# Designing a minibinder against a probable molybdenum cofactor guanylyltransferase

The target is a probable molybdenum cofactor guanylyltransferase from Fusobacteriaceae, possibly a single domain of the protein.

Target sequence: MSRYKKTAVILAGGEGSRMGHIDKAFLKYNGKTFIQCILEKVDGYEEILIVSNSPEKYKDHKIKVVEDRVKGIGPLGGIYTGLINSSYDEVLILSCDTPFQNRNFLKYLGEMSGDYKVALPVHREGREPLTALYKKSLIGDIEKLIESKMHKIAFLYDNNPVKKVDIDKLPENIDIKNGFRNINTIEELREVGGEKE

The binder is a 78-residue minibinder that approaches it with two helices.

Starting design: MKEELEEILEELYEINEELKEAESSVFKLIREAMNDGNISKEDREKILEKLYKIDEEIDKLMNEVIKSIKKVKKALKQ

Folding the sequences together gives this model.
């Protein structure tokens, strides 16, 4: 099987991703941590990175881990850190908040090509910036956003070529049913049969 | 009735789209202020601060609309 010449960056921490001081990456579903579930689904990507504020927690994984050094600006910091550290021009940004993402959807993104700078899943209720492709050519724009204290990812979309990936029009072999389901509370974890430990 | 809830749901989606358009308009103003060579750095920062606040209020409204959409969708399942 050919690998996609792209980097998958897993955002495994940040101020907005914690559930009452619980590290979501290590919550479990069916005996696997969220990070384990996600790593299995990006194995087609040529390079895999984890961005974390606590890189020591991942020392037992055989995957490069980088520290998010741009703190206090939400997911934009993790995206920036991932782009800077990626060996490939096109980068999948994927949050550990969505542990049930569909492998065939991530393959679909991995096989995309084009002149876009962002490949962005969209639906009637919004956009999915943390399951999306970003090109390294965005680094300069992101640096300007950080300097001007505009930390909103959506600002990039109005000024750059964006390919909208309509999740309601995906091929039938891609079942996105739970792929964008965020797990943000203990109650939500229990609803899907997950465990705190 | 179910038909009435479906009409309310569609109206909520339309309101959300209008809020997204308003946000896009605010982003255009932010970009113009960032690139305006005819204003002082101090004035630029003041303008940007006000525009960022307006965008924050739009975000709050979009969040409330999404909450309402979720409530209506839940009612349609019952």
């Amino acid at each position: 099987m050919s690998r996609y010449k792209k980097t998958a960056v897993i955002l495994a921490g940040g101020e907005g991703s914690r559930m009452g001081h619980i590290d979501k990456a290590f919550l479990k579903y069916n005996g696997k941590t969220f990070i384990q579930c996600i790593l299995e689904k990006v194995d087609g990507y040529e390079e895999i990175l984890i961005v974390s504020n606590s890189p020591e927690k991942y020392k037992d994984h055989k995957i490069k881990v980088v520290e998010d050094r741009v703190k206090g600006i939400g997911p934009l910091g993790g995206i920036y850190t991932g782009l800077i550290n990626s060996s490939y021009d096109e980068v999948l940004i994927l949050s550990c908040d969505t542990p049930f993402q569909n492998r065939n959807f991530l393959k679909y993104l991995g096989e995309m090509s084009g002149d876009y700078k962002v490949a962005l899943p969209v639906h009637r209720e919004g956009r999915e910036p943390l399951t999306a492709l970003y090109k390294k050519s965005l680094i300069g724009d992101i640096e300007k956003l950080i300097e001007s204290k505009m930390h909103k990812i959506a600002f990039l979309y109005d000024n750059n070529p964006v390919k909208k990936v309509d999740i309601d029009k995906l091929p039938e072999n891609i079942d996105i049913k739970n792929g964008f389901r965020n797990i943000n509370t203990i109650e939500e974890l229990r609803e899907v049969g997950g465990e705190k430990e | 009735m179910k038909e009435e809830l479906e009409e309310i749901l569609e109206e909520l989606y339309e309101i959300n789209e209008e809020l997204k358009e308003a946000e896009s308009s605010v982003f255009k103003l932010i970009r113009e202020a960032m690139n305006d060579g005819n204003i002082s750095k101090e004035d630029r920062e003041k303008i940007l601060e006000k525009l960022y606040k307006i965008d924050e209020e739009i975000d709050k409204l979009m969040n409330e609309v999404i909450k309402s959409i979720k409530k209506v969708k839940k009612a349609l399942k019952q």

The target's site includes a charged loop from Arg124 to Arg127, loop residues Ser148, Lys149, Met150 and Lys152, and a helical face bearing Ala154, Phe155, Asp158 and Asn159.

Every structure and every effect on binding described here is computed, not measured. Each candidate makes one substitution in the baseline, the best design so far. Substitutions always refer to the binder.

## 1. F27Y

F27Y scores below the starting design. Phe27, on the binder's first helix, packs against the target's Lys152, Ala154 and Phe155. With tyrosine there is no reliable pose, and so no new contacts to compare. The added hydroxyl may be hard to accommodate, but that is conjecture. Phe27 stays.

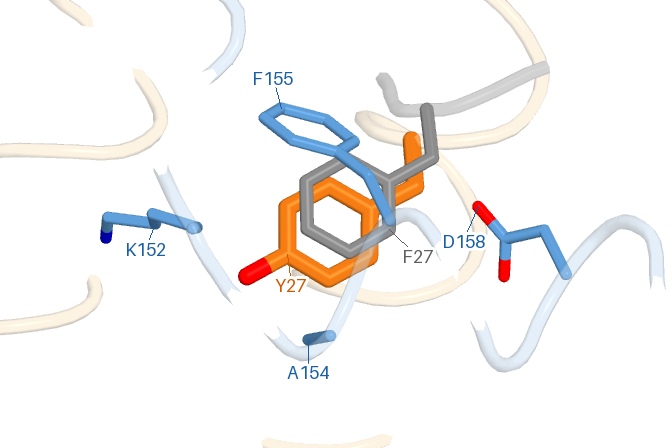
F27Y near target Lys152, Ala154, Phe155 and Asp158, with the old side chain gray, the new one orange and the target's residues blue. Dashes in these pictures mark polar contacts in a single prediction; the text goes by what most predictions agree on, which may be fewer bonds.

## 2. Y52E

Y52E scores level with the baseline. On the second helix, Tyr52 hydrogen-bonds to the backbone of target Ser148 and rests against Lys149 and Met150. Glutamate keeps only the Met150 contact, suggesting that the others are dispensable in this design. The substitution is not kept.

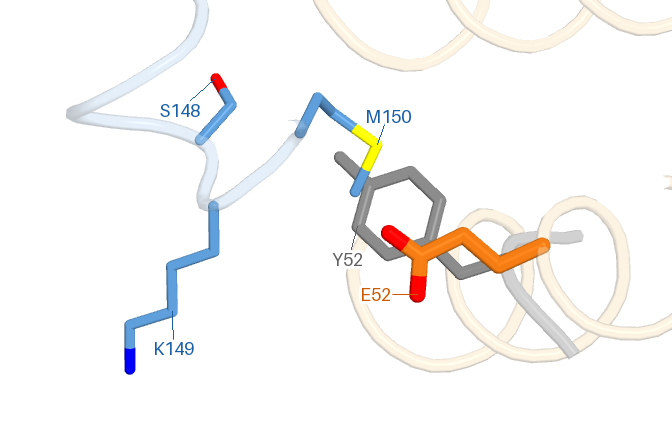
Y52E beside target Ser148, Lys149 and Met150.

## 3. F27H

F27H is predicted to improve binding. Like phenylalanine, histidine packs against target Ala154 and Phe155, but it trades Lys152 for Asp158, which it both touches and hydrogen-bonds. Its backbone also bonds to Asn159. A compact ring with polar nitrogens plausibly suits this boundary between a nonpolar patch and a carboxylate better than the larger phenylalanine or tyrosine.

The gain comes despite losses elsewhere, including the bond from binder Tyr52 to target Ser148. This candidate becomes the baseline.

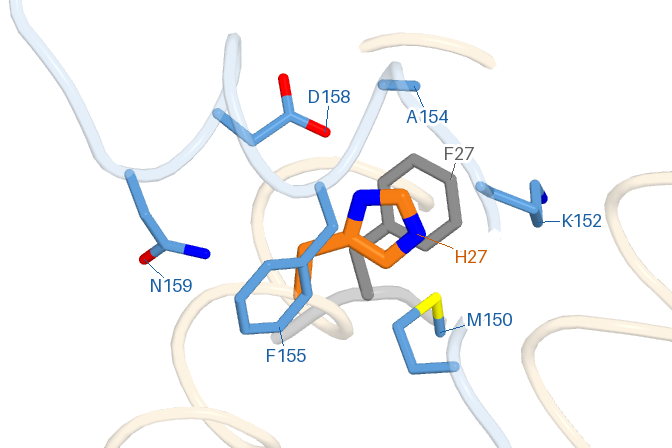
F27H among target Met150, Lys152, Ala154, Phe155, Asp158 and Asn159.

## 4. R31F

R31F leaves predicted binding about the same. Arg31, one helical turn beyond His27, lies against target Phe155 and Asn159 and hydrogen-bonds to the Asn159 backbone. Phenylalanine preserves the packing without the bond, while binder Glu23 gains a salt bridge to target Arg127. These changes may offset one another. Arg31 remains in the baseline.

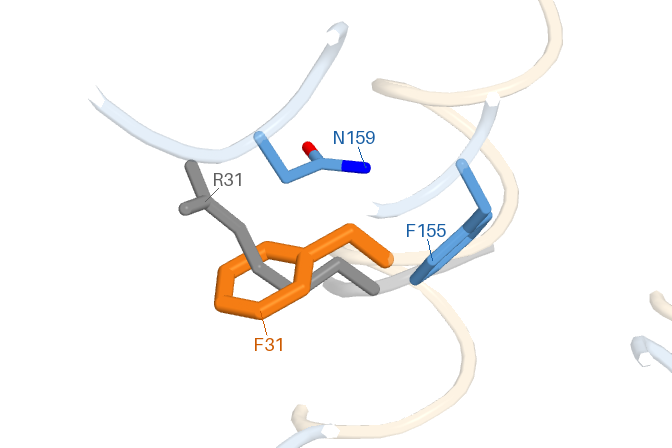
R31F next to target Phe155 and Asn159.

## 5. K20Y

K20Y scores above the baseline. Lys20, on the first helix, only grazes target Gly126, whereas tyrosine settles against Gly126 and Arg127. Glycine leaves its backbone exposed to a flat ring, and aromatics pair well with arginine, so better coverage of this loop is a likely explanation.

Nearby, binder Asn16 gains a hydrogen bond to the backbone of target Arg124 and binder Glu23 pairs with Arg127, although binder Tyr13 loses its bond to Glu125. Tyr20 is carried forward.

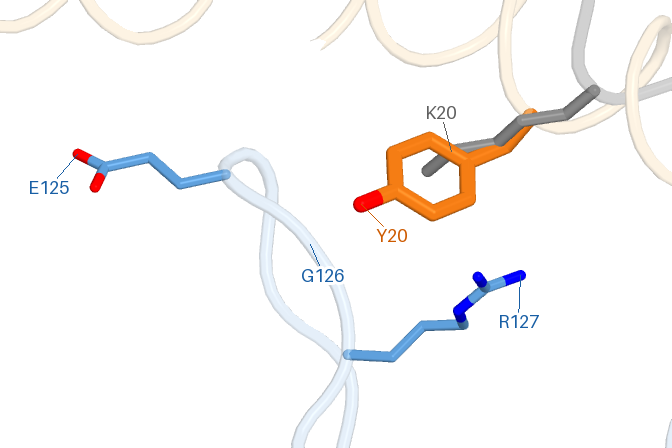
K20Y beside target Glu125, Gly126 and Arg127.

## 6. R31F

R31F, now made alongside Tyr20, is predicted to improve binding. In this baseline, Arg31 forms a salt bridge with target Asp141, bonds to the Phe155 backbone and touches Asn159. Phenylalanine gives up the polar interactions and packs against Phe155 and Asn159, plausibly benefiting from ring-to-ring contact. Target Arg127 also switches partners, from binder Glu23 to Glu17.

The same substitution was neutral in candidate 4, so its value depends on the surrounding design. Phe31 joins the baseline.

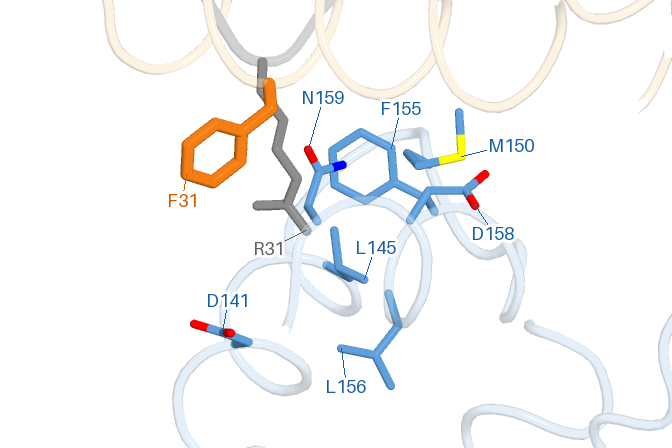
R31F with surrounding target residues including Asp141, Phe155 and Asn159.

## 7. Y52F

Y52F scores below the baseline. Tyr52 lies against target Lys149 and Met150; without its hydroxyl, the ring contacts Met150 and Phe155 instead. Binder His27 also loses its backbone bond to target Asn159.

Tyr52 no longer bonds to Ser148 in this baseline, so losing that bond cannot be the cause. A polar tip may help position the residue, which would fit the earlier tolerance of glutamate, though that test used a different baseline. Tyr52 stays.

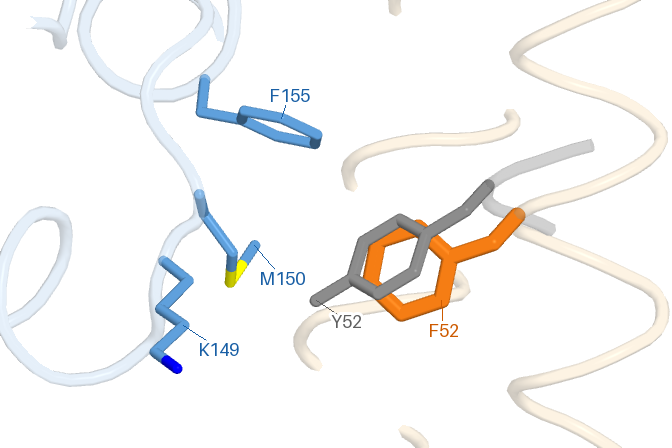
Y52F near target Lys149, Met150 and Phe155.

## 8. A75L

A75L makes no appreciable difference to predicted binding. Near the end of the second helix, neither alanine nor leucine keeps any consistent contact with the target, so the extra nonpolar surface has no apparent partner. The baseline is unchanged.

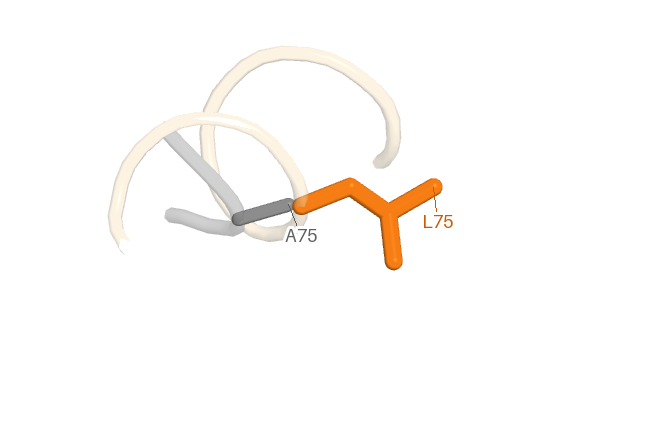
A75L, with no target residue close enough to be drawn.

## 9. K28R

K28R scores on a par with the baseline. Lys28, on the first helix, only brushes target Asp158 and Asn159, and arginine does likewise while preserving the positive charge. A new salt bridge from binder Glu21 to target Lys164 brings no evident benefit. Lys28 is retained.

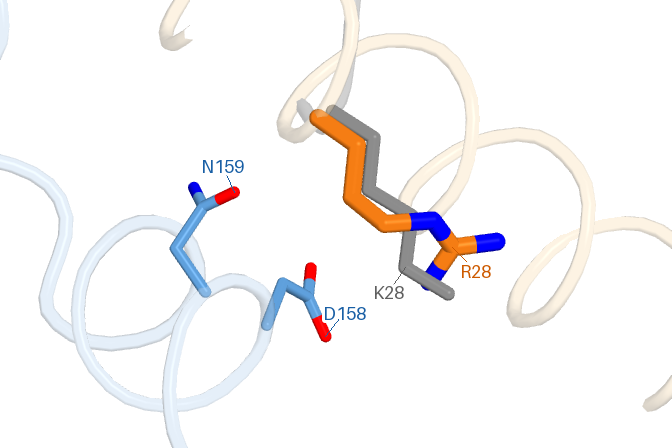
K28R beside target Asp158 and Asn159.

## 10. K28A

K28A scores far below the baseline. Alanine loses lysine's light touch on target Asp158 and Asn159. Elsewhere, binder His27 loses its backbone bond to Asn159, and binder Ser24 changes from packing against Asp158 to hydrogen-bonding with it.

The penalty is surprising for such a marginal contact. Since arginine is tolerated, positive charge near Asp158 may matter even without a direct salt bridge. Alanine is not adopted.

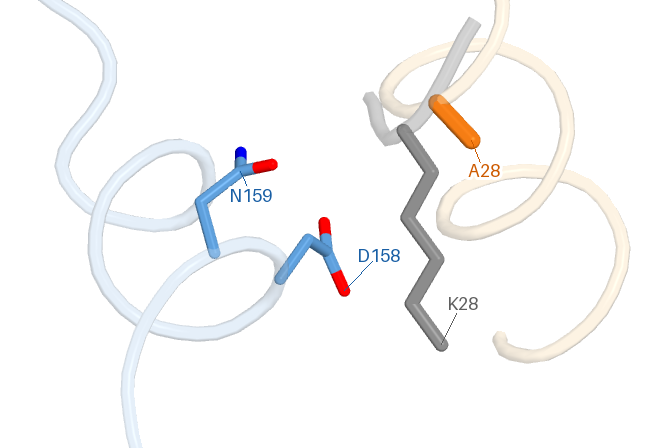
K28A near target Asp158 and Asn159.

## 11. F31Q

F31Q is predicted to impair binding severely. Where Phe31 packs against target Phe155 and Asn159, glutamine only skims them and Met150. Phenylalanine and arginine both offer large, flat groups that can lie on this surface, and the smaller amide probably covers too little of it. Phe31 stays.

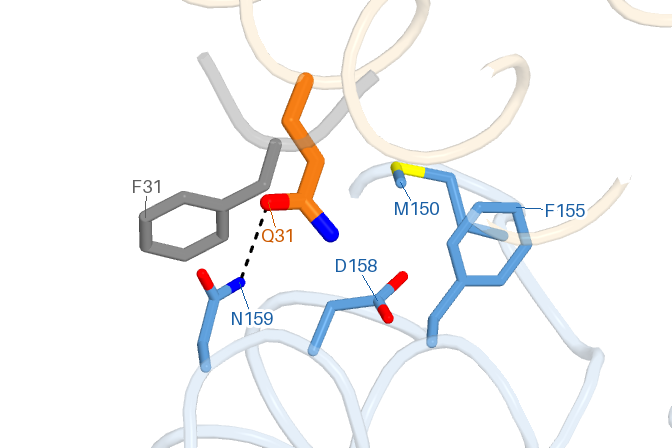
F31Q among target Met150, Phe155, Asp158 and Asn159.

## 12. K28L

K28L also scores far below the baseline. Leucine retains a faint contact with target Asp158 but none with Asn159, and the backbone bond from binder His27 to Asn159 again disappears. Nonpolar bulk serves no better than alanine, strengthening the inference that this position needs a long, positively charged side chain. The baseline keeps Lys28.

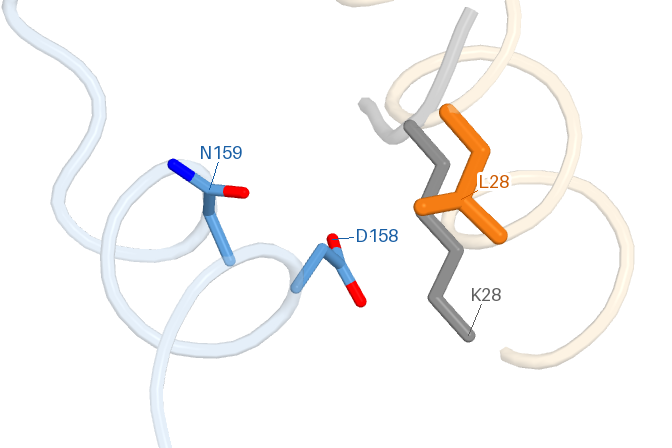
K28L next to target Asp158 and Asn159.

## 13. K73E

K73E leaves predicted binding essentially unchanged. On the second helix, Lys73 forms a salt bridge with target Glu125. Glutamate puts a like charge there instead, and binder Ile69 loses its contact with Glu125. However, binder Lys70 takes over the salt bridge, which may explain why the reversal is tolerated. It is not carried forward.

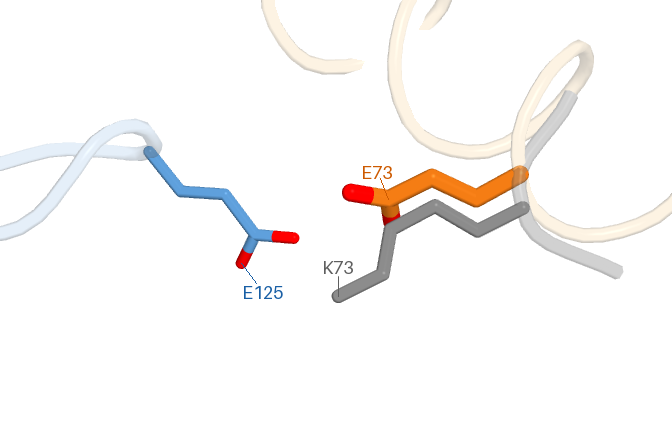
K73E beside target Glu125.

## 14. H27I

H27I is predicted to impair binding. Isoleucine packs against the same target residues as histidine, Ala154, Phe155 and Asp158, but cannot hydrogen-bond to Asp158 through its side chain. The backbone bond to Asn159 goes too. Together with the phenylalanine and tyrosine results, this suggests that the position rewards a well-placed hydrogen bond as well as packing. His27 stays.

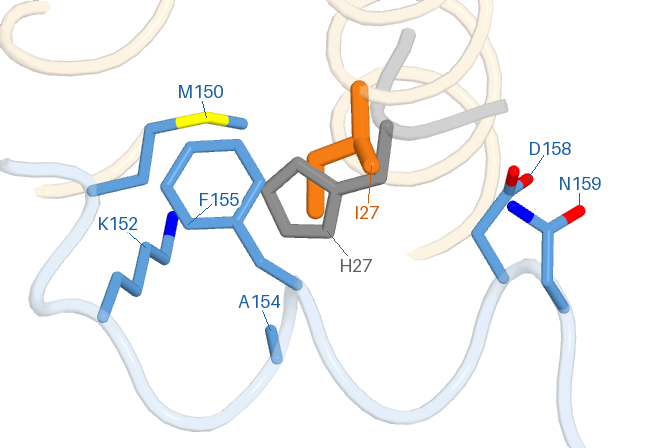
H27I among target Met150, Lys152, Ala154, Phe155, Asp158 and Asn159.

## 15. E17I

E17I scores about even with the baseline and is not kept. Glu17, on the first helix, forms a salt bridge with target Arg127, whereas isoleucine makes no lasting contact. That bridge also vanishes in several lower-scoring candidates, but this result suggests that its loss alone does not account for their decline.

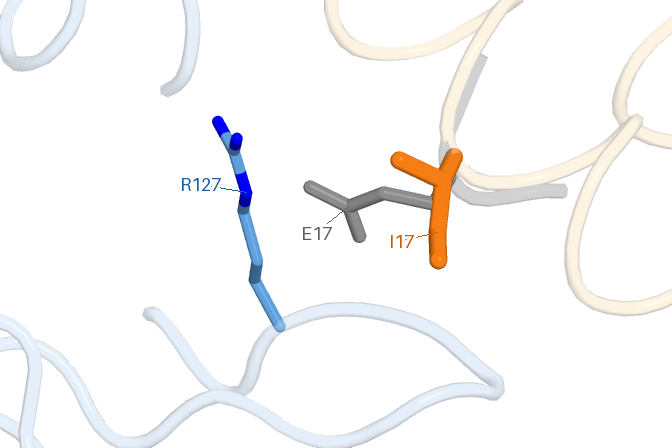
E17I near target Arg127.

## The resulting design

The best design is candidate 6, combining K20Y, F27H and R31F. It scores far above the starting design, and its interface is predicted with confidence.

Final sequence: MKEELEEILEELYEINEELYEAESSVHKLIFEAMNDGNISKEDREKILEKLYKIDEEIDKLMNEVIKSIKKVKKALKQ

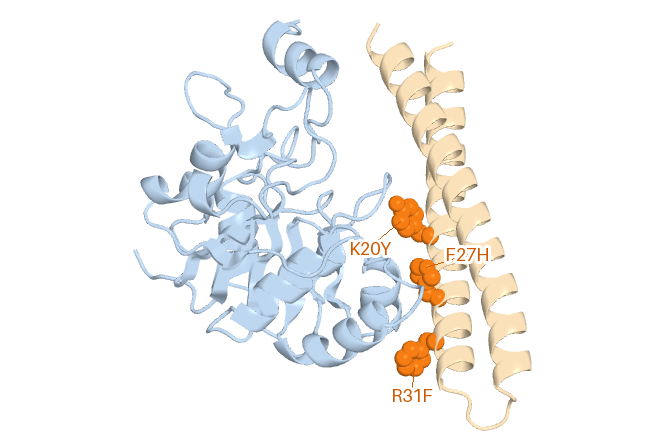
The whole final complex, with the target pale blue, the binder pale orange and the side chains that differ from the start as orange spheres.

## What this target wants from a binder

The predictions favor a first helix that covers both the target's Gly126–Arg127 loop and its helical face around Phe155. On the binder, that means tyrosine at position 20 against the loop, histidine at 27 to pack on Ala154 and Phe155 while bonding to Asp158, and phenylalanine at 31 against Phe155 and Asn159. Position 28 favors lysine or arginine despite its slight contact, and position 52 favors tyrosine over phenylalanine beside target Lys149 and Met150.

Binder Ile30 and Met34 also pack against target Phe155, while binder Glu23, Asp55 and Asp59 pair with target Lys152, though none of these is tested by substitution. The salt bridges from positions 17 and 73 appear individually dispensable, and added bulk at 75 brings no predicted gain.

The predictions argue against tyrosine or isoleucine at 27, phenylalanine at 52, and especially glutamine at 31 and alanine or leucine at 28.